# Substitutions in a nanobody against 6-carboxy-5,6,7,8-tetrahydropterin synthase

The target was bacterial 6-carboxy-5,6,7,8-tetrahydropterin synthase.

Target sequence: MPYELKIETAFAAAHNLLNYCGQCENLHGHNWKIEIYVQGSELDKSGMLIDFKILKDHTNTILDVLDHTYLNELPIFTDKSPSSELIAEYIFIELEKMLSELPVQVKKIVAWESEKAAASFFR

Starting nanobody, numbered sequentially: QVQLQESGGGLVQAGGSLRLSCAASGNTSGIDDMGWYRQAPGKEREFVAGIRGDRTLYADSVKGRFTISRDNAKNTVYLQMNSLKPEDTAVYYCAAKDRSLFEDYWGQGTQVTVSS

The two are predicted to dock like this:
Amino acid sequence: MPYELKIETAFAAAHNLLNYCGQCENLHGHNWKIEIYVQGSELDKSGMLIDFKILKDHTNTILDVLDHTYLNELPIFTDKSPSSELIAEYIFIELEKMLSELPVQVKKIVAWESEKAAASFFR
Amino acid sequence: QVQLQESGGGLVQAGGSLRLSCAASGNTSGIDDMGWYRQAPGKEREFVAGIRGDRTLYADSVKGRFTISRDNAKNTVYLQMNSLKPEDTAVYYCAAKDRSLFEDYWGQGTQVTVSS
């Protein structure tokens, strides 16, 4: 697909990663940087794959569920450790649903848990 | 454009308290997300506390000692810092986000020094 759009944003949340060590179960608050890549072949009349404003609005709707929360308490992470991998996957799947009626595909979601460590989800 | 101005930093003995303030000015109508970060010499900037609507979030190292609050009428966020420790010594930065515009704003920082 010849066209790709990228947006970057962030959210803050706390999580812990269970089943590794009981005493290591402290909540960690940090800021995830999120990169969102979408792609497609067909531009609209204005020459856009998708309006960045629309893409940003959808992204904000998804991240509103996560932002400033304790992720382990969210129903979407019931019986799961809310790792950066699962955060990236969640954002991917939810954005895919929101774009399902448009000639635009989600290519990849990248969730950076630090400046040097990120997880991605893509098909 | 949004400008952030921190105040309230200074020198304090361990166990003491400080209250930081951050006033937002300019086109603030889209600002819903405000918070505090800190950076000690030789370390990366780290999240301290954040507030968005009715939600608050704290870094584990400050939870129970620091309290974030916001006065929406004044577009001002506060960080009440109690039971201060030498490891809390850092430059504290106010941050604000306009989520609809994907814009991040940062203050210039205020020094907090906690002596033993």

All structures and effects on binding were inferred from computational predictions rather than measured.

## R55L/T56L/R99M/L101W

R55L/T56L/R99M/L101W was a large predicted loss for binding, so the starting design was kept. In that design, R55 in the binder's CDR2 hydrogen-bonded to the backbone of target D64 and D67, and R99 in CDR3 formed a salt bridge with target D64. Binder T56 and L101 only grazed the surface. The variant could not be placed reliably on the target. Removing two arginines from an acidic patch was a plausible cause, although no substitution was isolated.

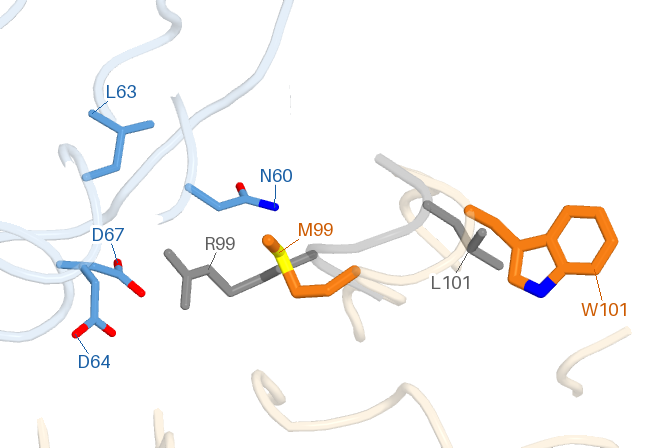
R99M and L101W laid onto the earlier pose near target N60, L63, D64 and D67, with old side chains gray, new ones orange and target residues blue. Dashes in these pictures mark polar contacts in a single prediction; the text follows the consensus of the predictions, so the two can differ.

## L57I/Y58T/A59I/F102W

L57I/Y58T/A59I/F102W gave a better predicted binder than the starting design and was carried forward. In CDR3, W102 kept the phenylalanine's contacts with target I7, E8, T9, K56 and T59, reached N60, and added a hydrogen bond to the E8 backbone, consistent with tryptophan's ring NH donor. In CDR2, I57 exchanged target A12 and Y70 for T69, I59 gained contact with target G29, and T58 stayed peripheral. Binder R99 also gained a hydrogen bond to the target A10 backbone. No single substitution could be credited.

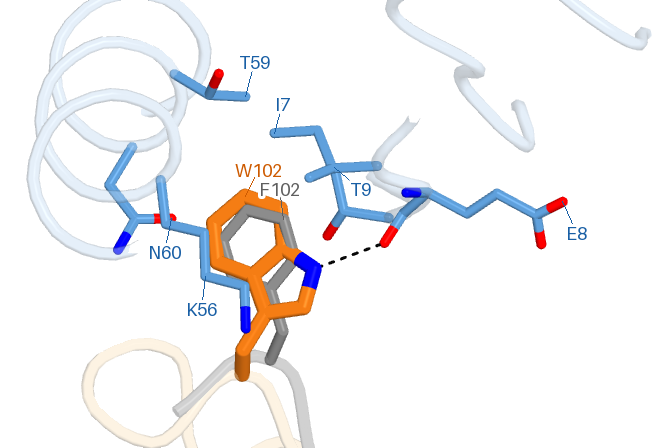
F102W with target I7, E8, T9, K56, T59 and N60.

## D33L/G50R/R55G/R99T

The predicted effect of D33L/G50R/R55G/R99T was strongly unfavorable, and the variant was dropped. No dependable binding mode emerged. Binder D33 had sat near target D67, and binder G50 had skimmed target H68. The more likely damage lay in again removing binder R55 and R99, the latter now salt-bridged to target D67, but the four effects could not be separated.

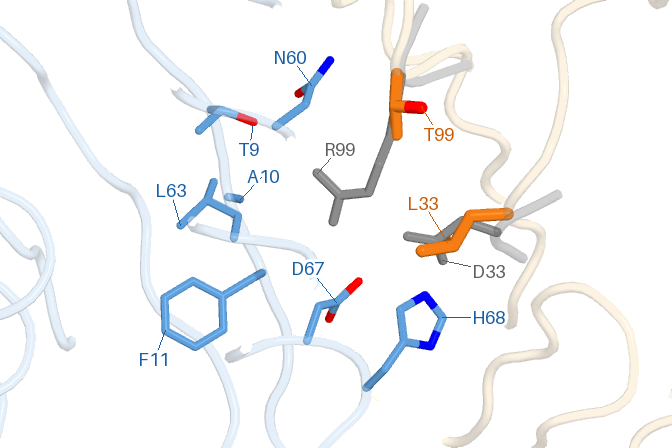
R99T and D33L near target T9, A10, N60, D67 and H68.

## I59V

With I59V, recognition of the target was predicted to continue about unaltered, and I59 stayed. The shorter valine only brushed target G29, against which isoleucine had rested, suggesting that this CDR2 contact contributed little.

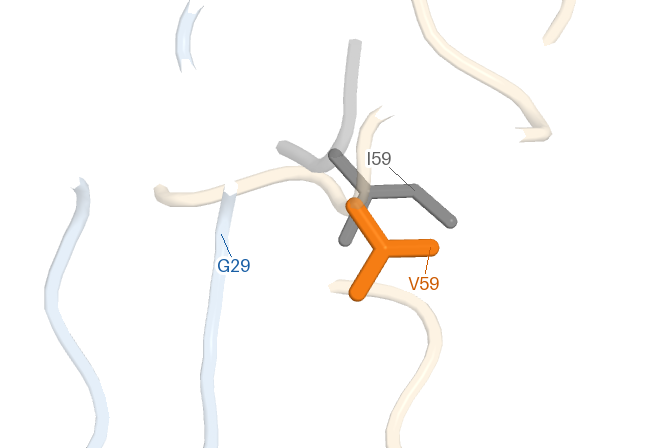
I59V beside target G29.

## G50R

The G50R variant was predicted to bind about as tightly as the best design so far and was not adopted. Glycine had scarcely reached target H68, whereas arginine lay against target A12. Binder E44 gained contact with target K116, and binder K97 gained hydrogen bonds to target T9 and A10, while binder R99 lost its bond to A10. These changes may have offset one another. G50R alone thus did not reproduce the loss seen with D33L/G50R/R55G/R99T.

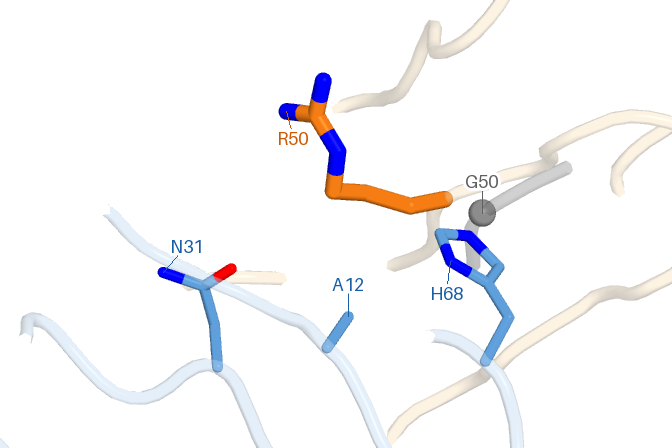
G50R with target A12, N31 and H68.

## D33S

With D33S, the nanobody was predicted to bind more tightly, and this became the best design so far. The CDR1 aspartate had placed a negative charge close to target D67, whereas the neutral serine made only light contact with target H68. Binder R99 also settled against target N60 and L63. Relief of repulsion was a reasonable explanation, although binder D32 now approached D67 instead.

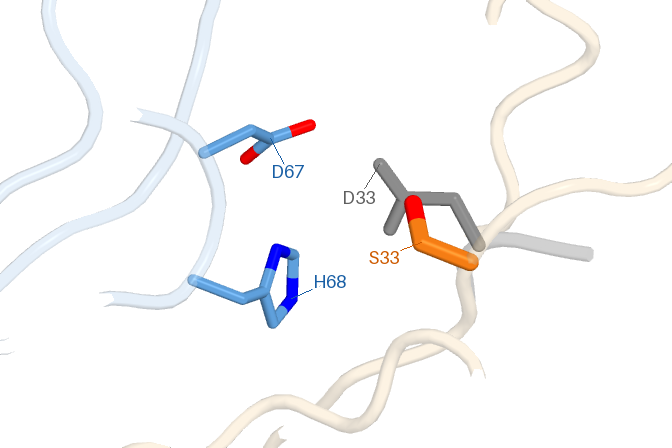
D33S near target D67 and H68.

## R99Y

R99Y was a predicted loss for binding, and arginine was retained. Tyrosine kept the backbone hydrogen bond to target N60 but replaced the salt bridge to target D67 with a hydrogen bond and packing. It also lost the arginine's hydrogen bonds to target T9 and A10 and its packing against N60 and L63. A neutral ring appeared to be a poor substitute for a positive charge beside this acidic patch.

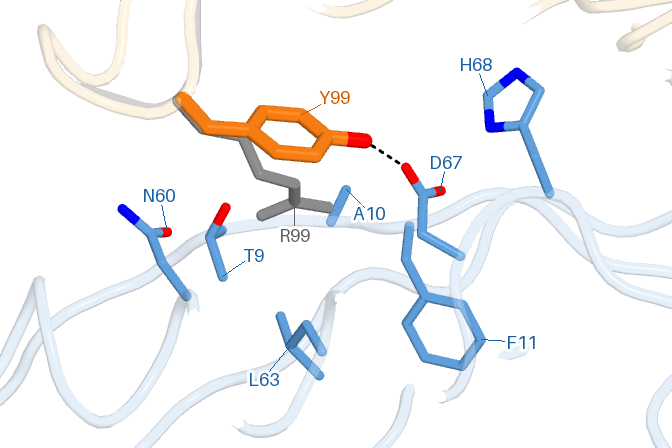
R99Y among target T9, A10, N60, L63 and D67.

## I59M

I59M left the binder on par with the best design so far in predicted binding and was not kept. Methionine rested against target G29 as isoleucine had, so the branching of this side chain seemed unimportant.

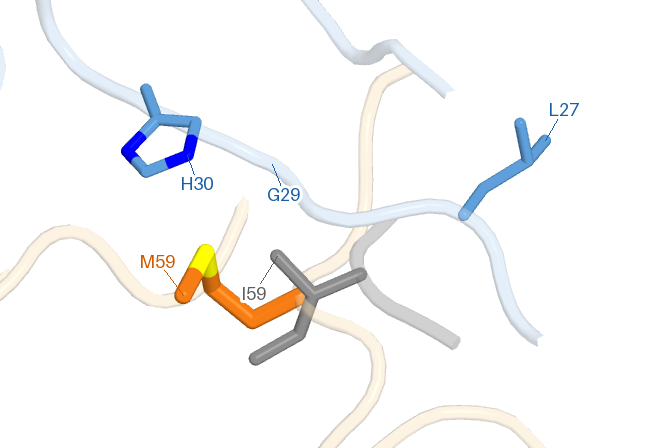
I59M beside target L27, G29 and H30.

## D32L

The computed effect of D32L was unfavorable for binding, and D32 stayed. Leucine removed a like charge near target D67 but hardly engaged that residue. Binder I57 gained contact with target A12, while binder R99 lost its hydrogen bonds to target A10 and N60 and its packing against L63. The aspartate may have helped position CDR3, outweighing any repulsion.

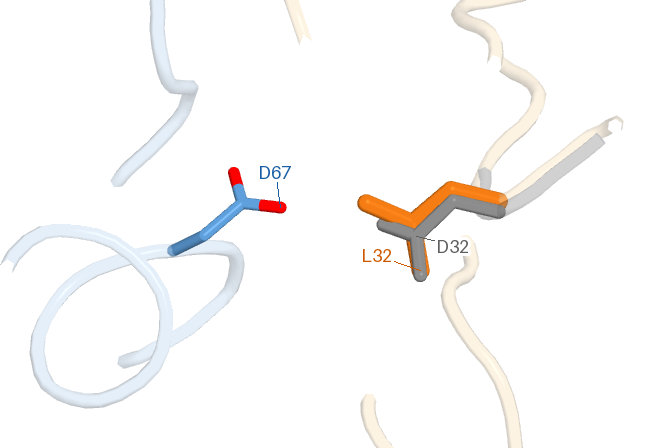
D32L near target D67.

## K97M

With K97M, recognition of the target was predicted to deteriorate, so lysine was retained. Both side chains at this CDR3 position made only marginal contact with target T9 and A10. Binder I59 even gained contact with target H28, and binder W102 a hydrogen bond to target N60. The contacts did not explain the loss.

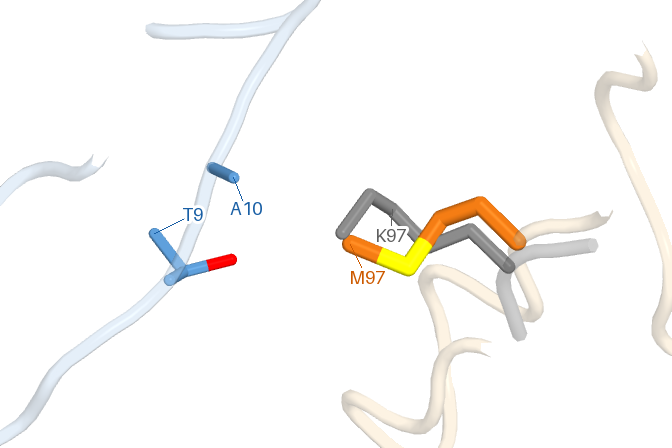
K97M near target T9 and A10.

## R99K

The R99K variant was expected to bind about as tightly as the best design so far, which remained unchanged. Lysine lost the hydrogen bonds to target T9 and A10 but kept the contacts with N60 and formed salt bridges with both D64 and D67. Tyrosine had lost the same hydrogen bonds and fared worse, which pointed to positive charge as the main requirement at binder position 99.

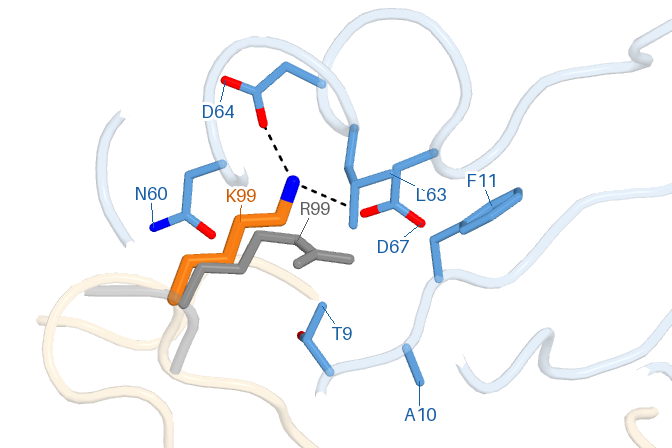
R99K among target T9, A10, N60, D64 and D67.

## I57S

With I57S, the nanobody was predicted to bind far more loosely, and isoleucine was kept. Binder I57 had covered target A13, A14, H68, T69 and Y70, where a strand runs beside a loop. The small, polar serine made only glancing contacts there. This isolated substitution suggested that nonpolar bulk against these methyl groups and rings was central to the interface.

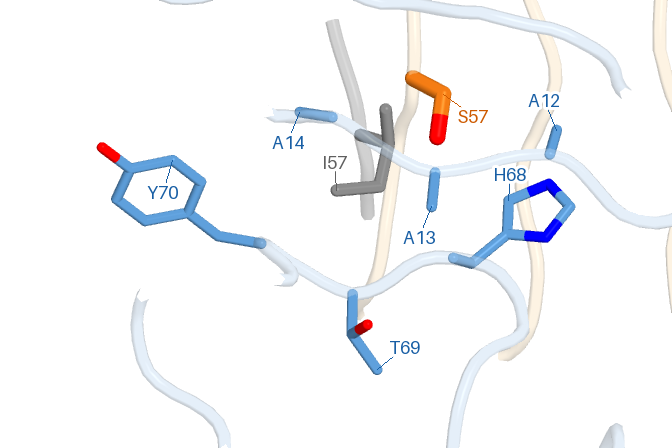
I57S with target A12, A13, A14, H68, T69 and Y70.

## G50D/R55F/K97L/R99G

G50D/R55F/K97L/R99G was a large predicted loss for binding and was discarded. The variant had no well-defined position on the target. It removed three positive side chains, including those of binder R55 and R99, which had engaged the patch formed by target D64 and D67. It also added a negative charge where binder G50 had bordered target H68. Poorer charge complementarity was a likely cause, though individual contributions were unresolved.

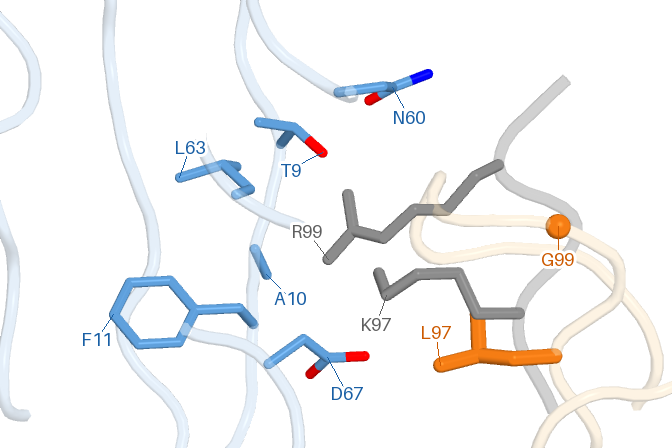
R99G and K97L near target T9, A10, N60, L63 and D67.

## S33G/R52L/I57F/S100G

S33G/R52L/I57F/S100G gave a much poorer predicted binder than the best design so far and was set aside. The modelled complex was too uncertain to assign contacts. Leucine could not replace the salt bridges from binder R52 to target D64 and D67, and phenylalanine may have fitted poorly in the space held by binder I57. The two serines had made little contact, but glycines could have loosened their loops. Any of these might have contributed.

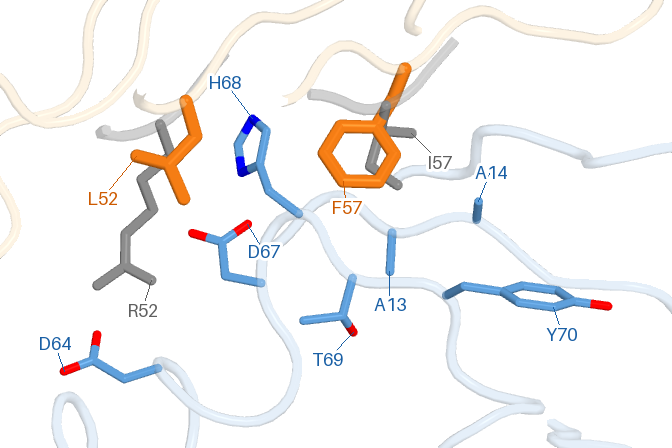
I57F and R52L near target A13, A14, D64, D67, H68 and Y70.

## G50S

The predicted effect of G50S was favorable for binding, and it was carried forward. Serine formed a hydrogen bond with target H68, which glycine had only skimmed. Binder I57 gained contacts with target A12 and G29, and binder D60 a hydrogen bond to target H28. In exchange, binder Y37 lost its packing against target N31, and binder R55 its hydrogen bonds to the target backbone. Since arginine here had been neutral in an earlier design, the benefit probably came from a small hydroxyl group suited to H68 rather than from added bulk.

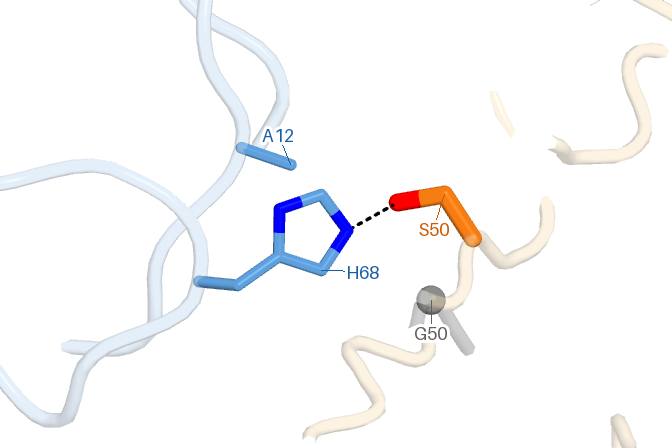
G50S with target A12 and H68.

## I59H

With I59H, recognition was predicted to remain much the same, and I59 was retained. By this stage isoleucine made only faint contact with target G29, as did histidine, consistent with a tolerant position at the edge of the interface.

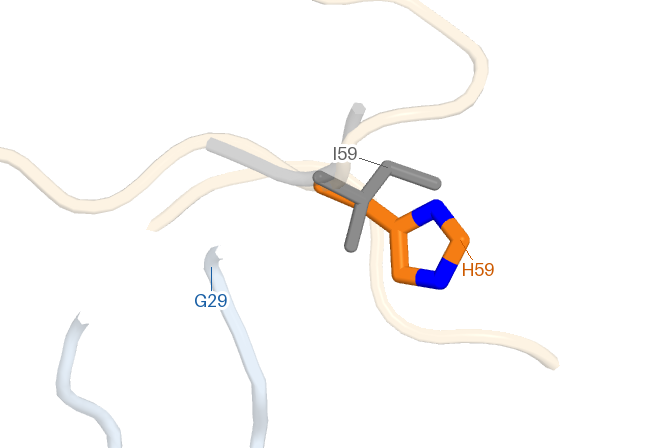
I59H beside target G29.

## D33S/G50S/L57I/Y58T/A59I/F102W

The best design overall carried D33S/G50S/L57I/Y58T/A59I/F102W. It was predicted to bind far better than the starting nanobody, with a confidently modelled interface.

Final sequence: QVQLQESGGGLVQAGGSLRLSCAASGNTSGIDSMGWYRQAPGKEREFVASIRGDRTITIDSVKGRFTISRDNAKNTVYLQMNSLKPEDTAVYYCAAKDRSLWEDYWGQGTQVTVSS

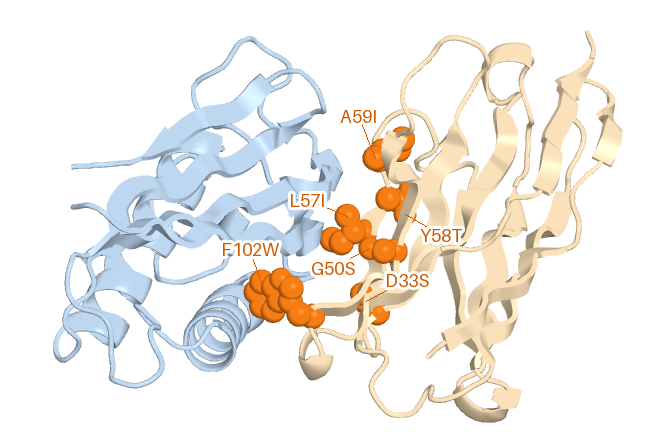
The final complex, with the target pale blue, the binder pale orange and side chains that differ from the start as orange spheres.

The predictions favored positive charge facing target D64 and D67, supplied by binder R52 and by arginine or lysine at 99, although R52 was never changed alone. They also favored an aliphatic side chain at binder position 57 against target A12–A14 and H68, serine at binder position 50 to bond with that histidine, and serine over aspartate at 33. Binder W102 bridged the target's I7–T9 strand and K56–N60 helix, though its benefit was seen only in combination. Framework F47, D60 and K63 added contacts that were not tested, while binder position 59 accepted isoleucine, valine, methionine or histidine.

The predictions argued against a small polar residue at binder position 57, an uncharged one at 99, and combinations that stripped out the interface arginines. They also disfavored the hydrophobic replacements tried at binder D32 and K97, even though neither original residue made a strong favorable contact with the target.